# Side-chain swaps in a minibinder against a polyketide cyclase

The target was a polyketide cyclase, modelled with this sequence: MTTPPPLPVPVAAALEAASAGNTEDFLAAFAPQGAVDDWGRLFRGHDAIRRWSDAEFIGKEVTLRVTGTRTEGPTTTVSAEVGGKGFNGPSDFAFTVEGAHILLMRITG

The starting minibinder was: SSELILEMFQLAAEELHERYGVVESDGMRVLKQVRKLAGGRPVSELRDELFERIKEFLPDLPDEAANFILDSAEEALQ

In silico complex, binder last:
Amino acid sequence: MTTPPPLPVPVAAALEAASAGNTEDFLAAFAPQGAVDDWGRLFRGHDAIRRWSDAEFIGKEVTLRVTGTRTEGPTTTVSAEVGGKGFNGPSDFAFTVEGAHILLMRITG
Amino acid sequence: SSELILEMFQLAAEELHERYGVVESDGMRVLKQVRKLAGGRPVSELRDELFERIKEFLPDLPDEAANFILDSAEEALQ
């Protein structure tokens, strides 16, 4: 019996926090200089990420059903079916990890 | 080219935001999904199906905005 490798700890934490609506745990997964890149809209630092998340992500009651993952070097890409009060549909979340924290979460899809 | 299509999509997403309050990244997401679902076929041939899918992608979207998305996609993809 084989299992896929687990997601990096900060990636798993960010996804769990987002689905639970836990903004503080979501932000804590990011390095202080970390960023969200939402289709080219860049939000760097915890304050910018919080404002974006409040308006467009956790504040829209986002749900994420993971449909696939892959890891290439420092980047883990999580494909998910997104639900909630905003966009509903497939998205790719590419997480670049440095140390124990996310440096970049890039959303495309 | 894909670069031109994405540029036209970006302009459409900006106008969608200005006219209907749709977040620009959501406009981009929906336009890219419409392109994917069209699969090289004319948007006009799939308009009713694509309209229903747009309303699924953004459930609270007004019909007027969904039609703007379809018109924009048709222009960009022809």

None of these binders was made or tested; all structures and effects on binding are computed predictions.

## Around the target's Phe87 and Trp39

The first round tried V30W in the binder's second helix, where Val30 rested against the target's Phe87. The swap left a much weaker predicted binder and was dropped. The variant could not be placed on the target with confidence. Tryptophan is far larger than valine and probably did not fit beside the phenyl ring.

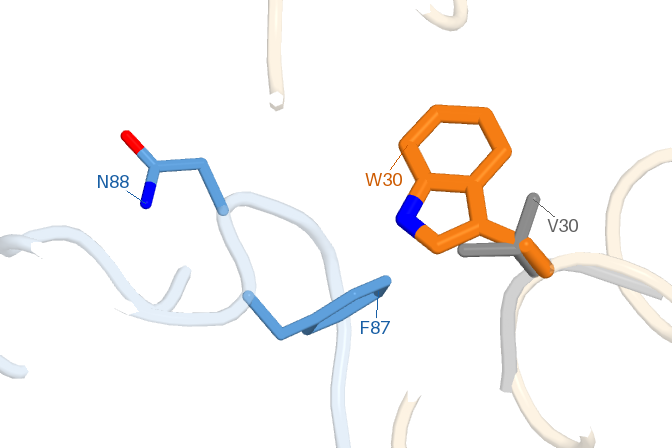
V30W overlaid on the earlier pose near target Phe87 and Asn88, with the old side chain gray, the new one orange and target residues blue. Here and below, any dashes link polar atoms that lie close in one sampled model; the text follows the consensus of the predictions, so the two can differ.

Next came K32N, at a binder lysine that lay against the target's Trp39. The predicted outcome was a large gain of affinity, and the variant became the parent sequence, the base for further swaps. Asn32 still touched Trp39. The binder's Gln10 gained a hydrogen bond to the Trp39 backbone and its Glu24 a salt bridge with target Arg41, while its Arg29 lost contact with target Asp38 and Trp39. A short, neutral side chain may have let the helix settle more favorably.

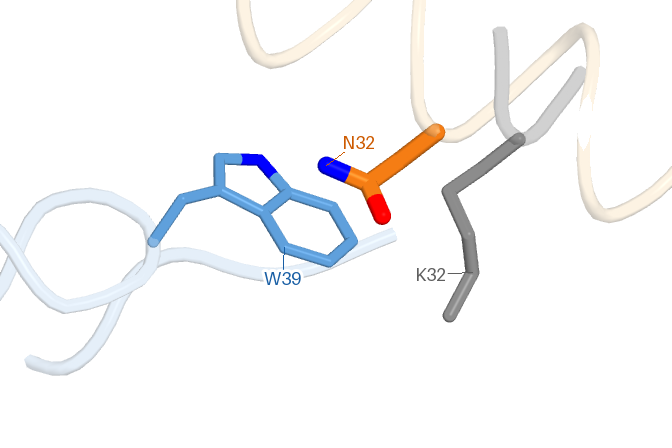
K32N beside target Trp39.

L58D changed a binder loop leucine that touched the target's Gly86. With this swap, the target was predicted to be held far more weakly, so leucine stayed. Asp58 lay against target Phe87, the binder's Arg29 and Gln33 left that ring, and its Phe57 lost a backbone hydrogen bond to target Asn88. A carboxylate is costly to strip of water and probably suited this nonpolar patch poorly.

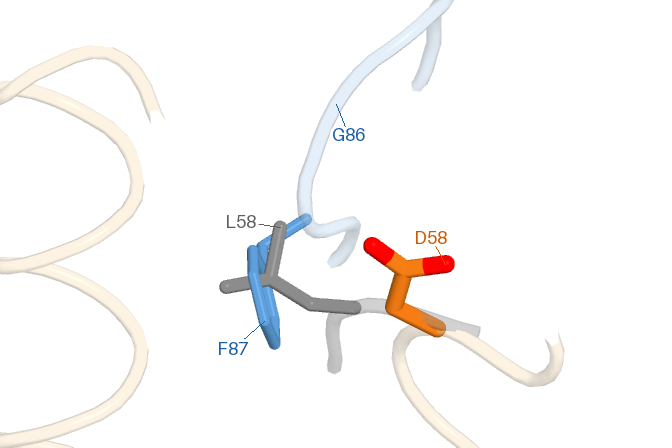
L58D with target Gly86 and Phe87.

F57L altered the binder's third helix, where Phe57 met the target's Phe87 and formed a backbone-to-backbone hydrogen bond with its Asn88. The swap left a binder predicted to be about equally good, and the parent sequence was retained. Leu57 made both contacts, suggesting that an aromatic ring was not required.

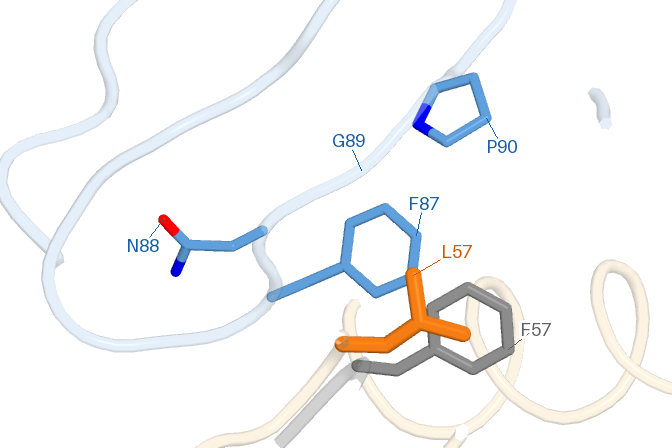
F57L with target Phe87, Asn88, Gly89 and Pro90.

K36Y replaced a binder lysine that hydrogen-bonded to the backbone of target Gly109. The computed outcome was a gain of affinity, and the swap joined the parent sequence. Tyr36 itself found no lasting partner on the target. The binder's Arg29 returned to target Asp38 and Trp39, and its Ser25 bonded to the Asp38 backbone, while its Gln10 and Glu24 gave up their recent contacts. The benefit may have been indirect, as these exchanges did not clearly explain it.

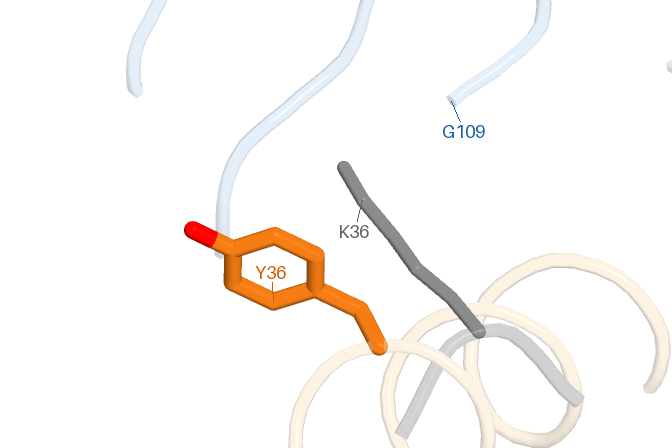
K36Y near target Gly109.

V30W was then tried on the updated parent sequence, in which Val30 still leaned on target Phe87. The target was again expected to be held far more weakly, and the swap was discarded. No reliable bound arrangement emerged, so the changes at binder positions 32 and 36 had apparently made no room for tryptophan.

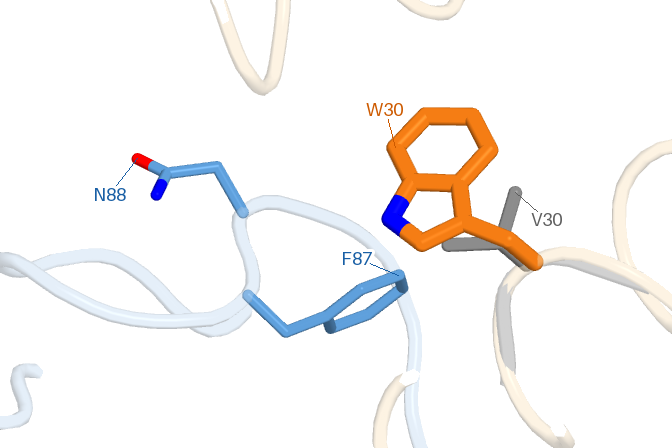
V30W overlaid on the parent's pose, with target Phe87 and Asn88.

## The start of the second helix and its neighbors

S25G removed the side chain of binder Ser25, a residue that hydrogen-bonded to the target's Asp38 and Arg41. The swap left a stronger predicted binder and was carried forward. The Gly25 backbone now bonded to target Glu56. The binder's Glu24 regained its salt bridge with Arg41 and its Asp26 reached target Gly86, although its Arg29 left target Trp39 and its Leu58 left target Phe87. Glycine usually costs a helix some stability, but here it may have allowed a closer approach worth more than serine's hydrogen bonds.

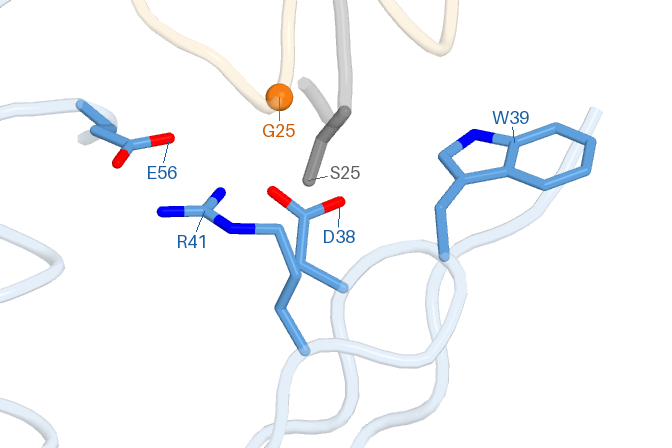
S25G among target Asp38, Trp39, Arg41 and Glu56.

M28V shortened a binder methionine that lay against target Trp39. The predicted outcome was a large loss of affinity, and methionine was kept. Val28 still touched Trp39, so the contacts alone did not account for the loss. Valine branches close to the backbone and favors helices less; it may have covered the indole ring less well than a long, flexible chain.

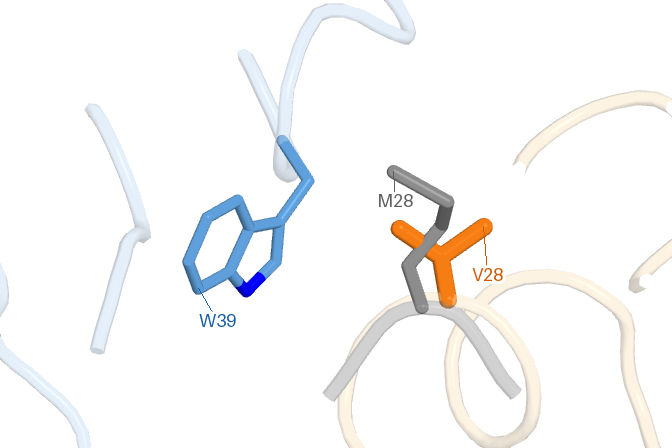
M28V beside target Trp39.

Q10L lay in the binder's first helix, where Gln10 now only grazed target Arg41. With leucine there, the target was predicted to be held far more weakly, and the swap was set aside. The variant had no dependable placement. So light a contact did not explain this, although glutamine's earlier bond to the target's Trp39 backbone hinted at a polar role that leucine could not fill.

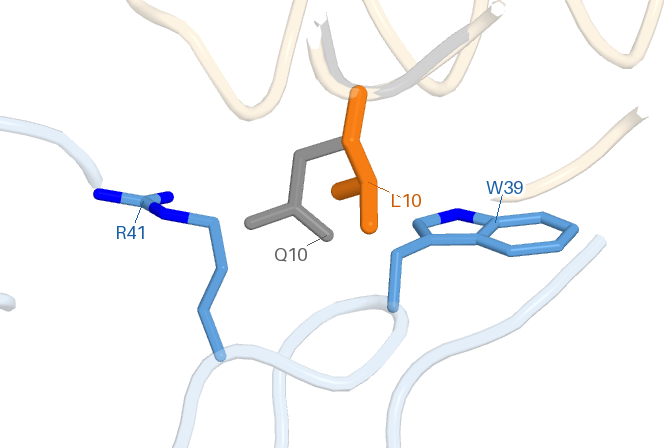
Q10L overlaid on the parent's pose, with target Trp39 and Arg41.

D26N neutralized binder Asp26, which sat against the target's Gly86 and Phe87 and hydrogen-bonded to the Phe87 backbone. The swap left a far weaker binder in the predictions, so aspartate remained. No convincing complex was found. Because the two side chains are nearly the same size, the likely cause was the lost charge or the replacement of an accepting oxygen with a hydrogen-bond donor.

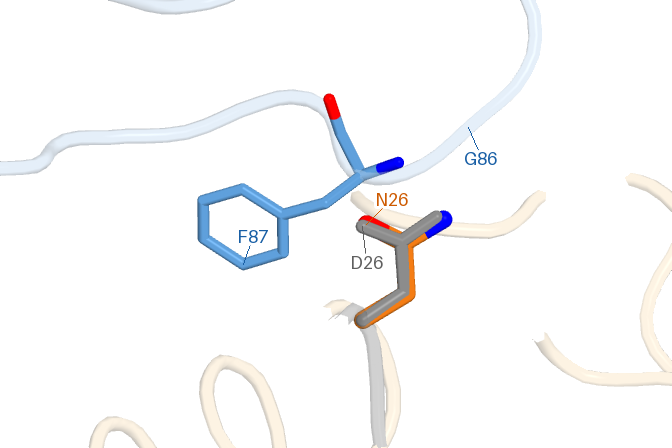
D26N overlaid on the parent's pose, with target Gly86 and Phe87.

E24Q made a similar acid-to-amide change at binder Glu24, which lay along target Arg41 and formed a salt bridge with it. The predicted outcome was essentially no change in affinity, and the parent sequence stood. Gln24 stayed against Arg41 without the salt bridge. That charge pair probably added little, as is common when water competes for both partners.

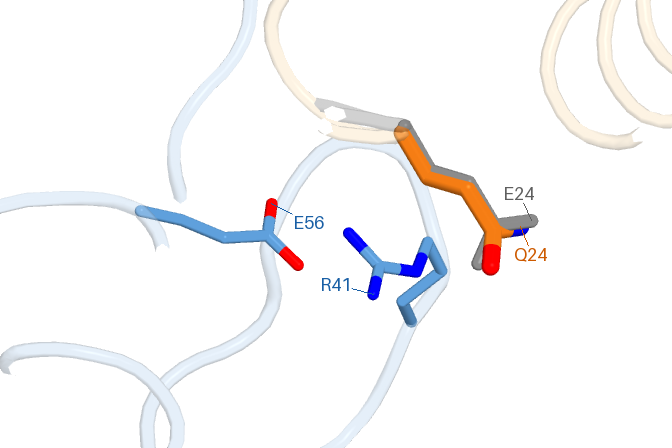
E24Q with target Arg41 and Glu56.

## Along the two aromatic rings

N32L returned to the binder asparagine beside target Trp39. With this swap, the target was expected to be held more weakly, and Asn32 was retained. Leu32 also touched the ring, so the contacts offered no clear explanation. Since asparagine outranked both lysine and leucine, the position seemed to prefer a compact, polar, uncharged side chain, even next to an aromatic residue.

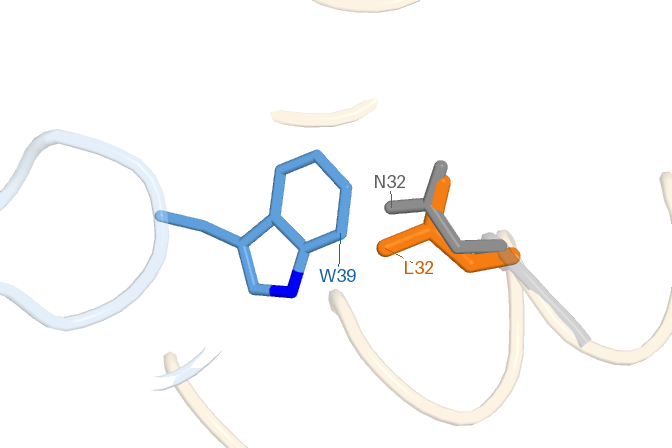
N32L beside target Trp39.

Q33W enlarged binder Gln33, which rested on the target's Phe87 and Pro90. The swap left a much weaker predicted binder and was not kept. Trp33 held both contacts and also reached target Gly109. Elsewhere, the binder's Arg29 gained contact with target Trp39, but its Met28 lost that ring and its Glu24 no longer lay along target Arg41. The bulky indole may have shifted the helix, gaining a local contact at the expense of others.

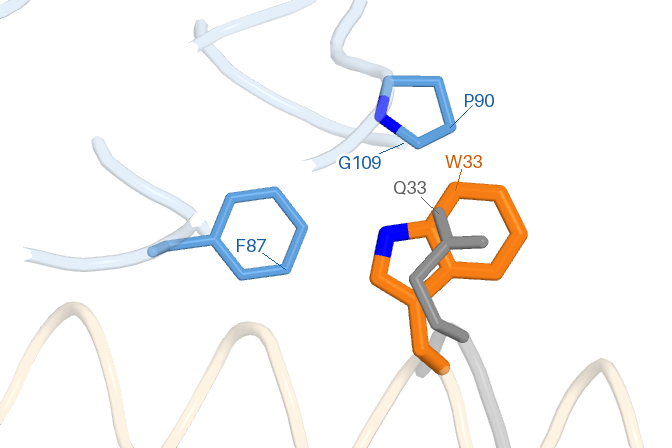
Q33W with target Phe87, Pro90 and Gly109.

F57L was revisited in the current parent sequence, with Phe57 still touching target Phe87 and bonded to the backbone of target Asn88. The computed outcome was again no appreciable change in affinity, and phenylalanine stayed. Leucine preserved both interactions, which supported the idea that another sizeable hydrophobic residue could serve.

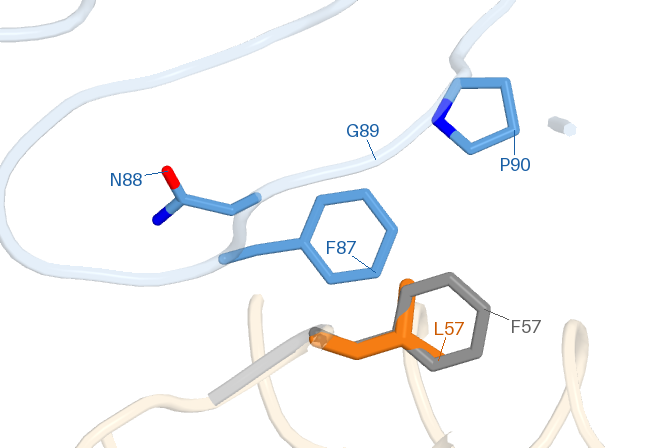
F57L in the later parent sequence, with target Phe87 through Pro90.

F57N put a polar side chain at the same binder position, facing the same target Phe87 and Asn88. The target was predicted to be held far more weakly, so the swap was rejected. Asn57 still touched Phe87 and bonded to the Asn88 backbone, but the binder's Asp26 lost its hold on Phe87 and its Gln33 left target Pro90. Set beside the leucine result, this suggested that hydrophobic bulk here supported the surrounding contacts.

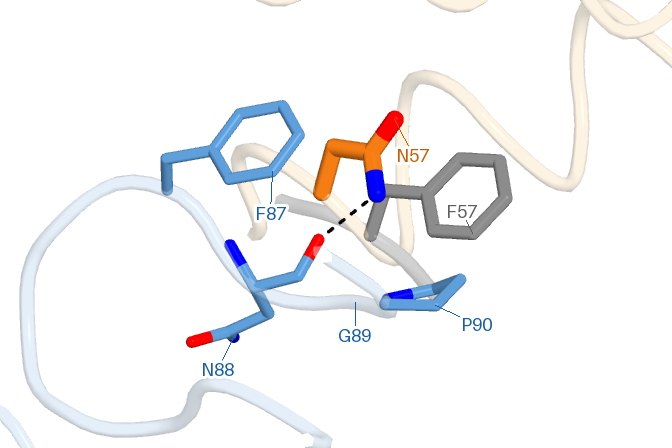
F57N with target Phe87, Asn88, Gly89 and Pro90.

V30T exchanged a methyl group for a hydroxyl on binder Val30, next to target Phe87. The swap left a far weaker binder by prediction, and valine was kept. No trustworthy pose was obtained. Threonine closely matches valine in shape, so burying a polar group was the probable cost. Together with V30W, this pointed to a site sensitive to both size and polarity.

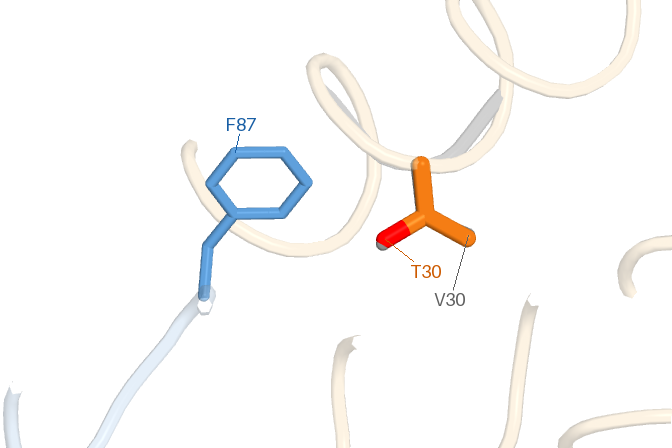
V30T overlaid on the parent's pose, with target Phe87.

## Beside the target's Glu56

G25A added a methyl group to binder Gly25, whose backbone hydrogen-bonded to target Glu56. The predicted outcome was a loss of affinity, and glycine remained. Ala25 lacked that bond and only brushed the target's Asp38 and Trp39. The binder's Asp26 lost its contact with target Gly86 and its bond to target Phe87, and its Glu24 packed less against target Arg41, although its Arg29 and Leu58 regained Trp39 and Phe87, respectively. With serine and alanine both ranking below glycine, even a small side chain seemed to hinder close approach.

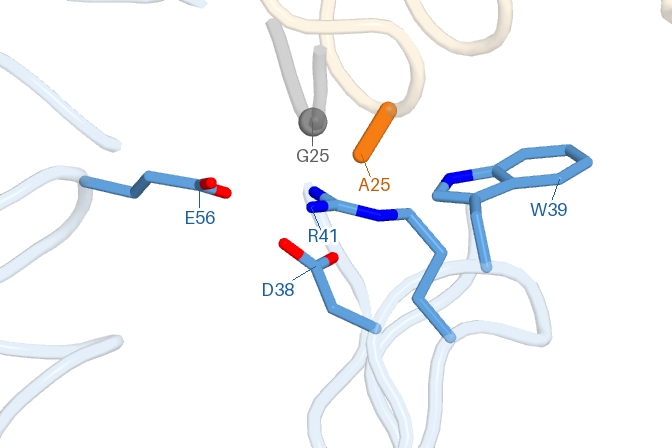
G25A among target Asp38, Trp39, Arg41 and Glu56.

## The interface as a whole

The best design of the series carried S25G, K32N and K36Y and ranked far above the start, with a confidently predicted interface.

Its sequence was: SSELILEMFQLAAEELHERYGVVEGDGMRVLNQVRYLAGGRPVSELRDELFERIKEFLPDLPDEAANFILDSAEEALQ

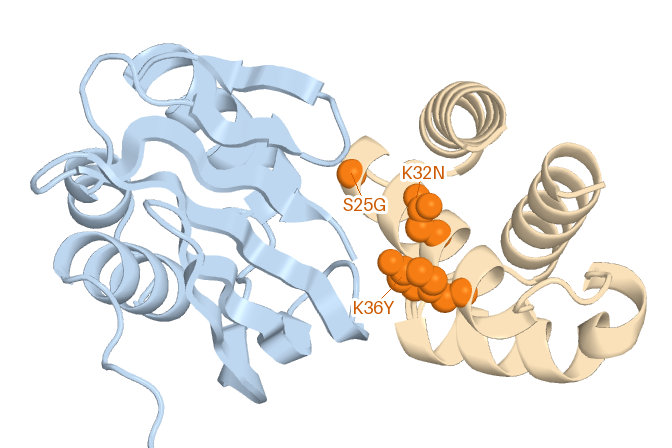
The final complex, with the target pale blue, the binder pale orange and the side chains that differ from the start as orange spheres.

The predictions favored a binder whose second helix fitted closely against the target's Phe87 and Trp39. Around Phe87, they called for a small nonpolar valine at binder position 30, a larger hydrophobic residue such as phenylalanine or leucine at 57, and aspartate at 26 to bond to the target backbone. Glutamine was preferred to tryptophan at 33. Against Trp39, they favored flexible methionine at binder position 28 and compact, neutral asparagine at 32.

Glycine did best at binder position 25, where the backbone met target Glu56. The binder's Gln10, Tyr36 and Leu58 each outranked the one alternative tried, despite making little direct contact in the final complex. Its position 24 accepted glutamate or glutamine, while its Arg29 paired with target Asp38 but was never varied.

The changes to avoid, by these predictions, were tryptophan at binder positions 30 and 33, polar or charged replacements at 30, 57 and 58, neutralizing 26, shortening 28 to valine, leucine at 10 or 32, lysine at 32 or 36, and a side chain at 25.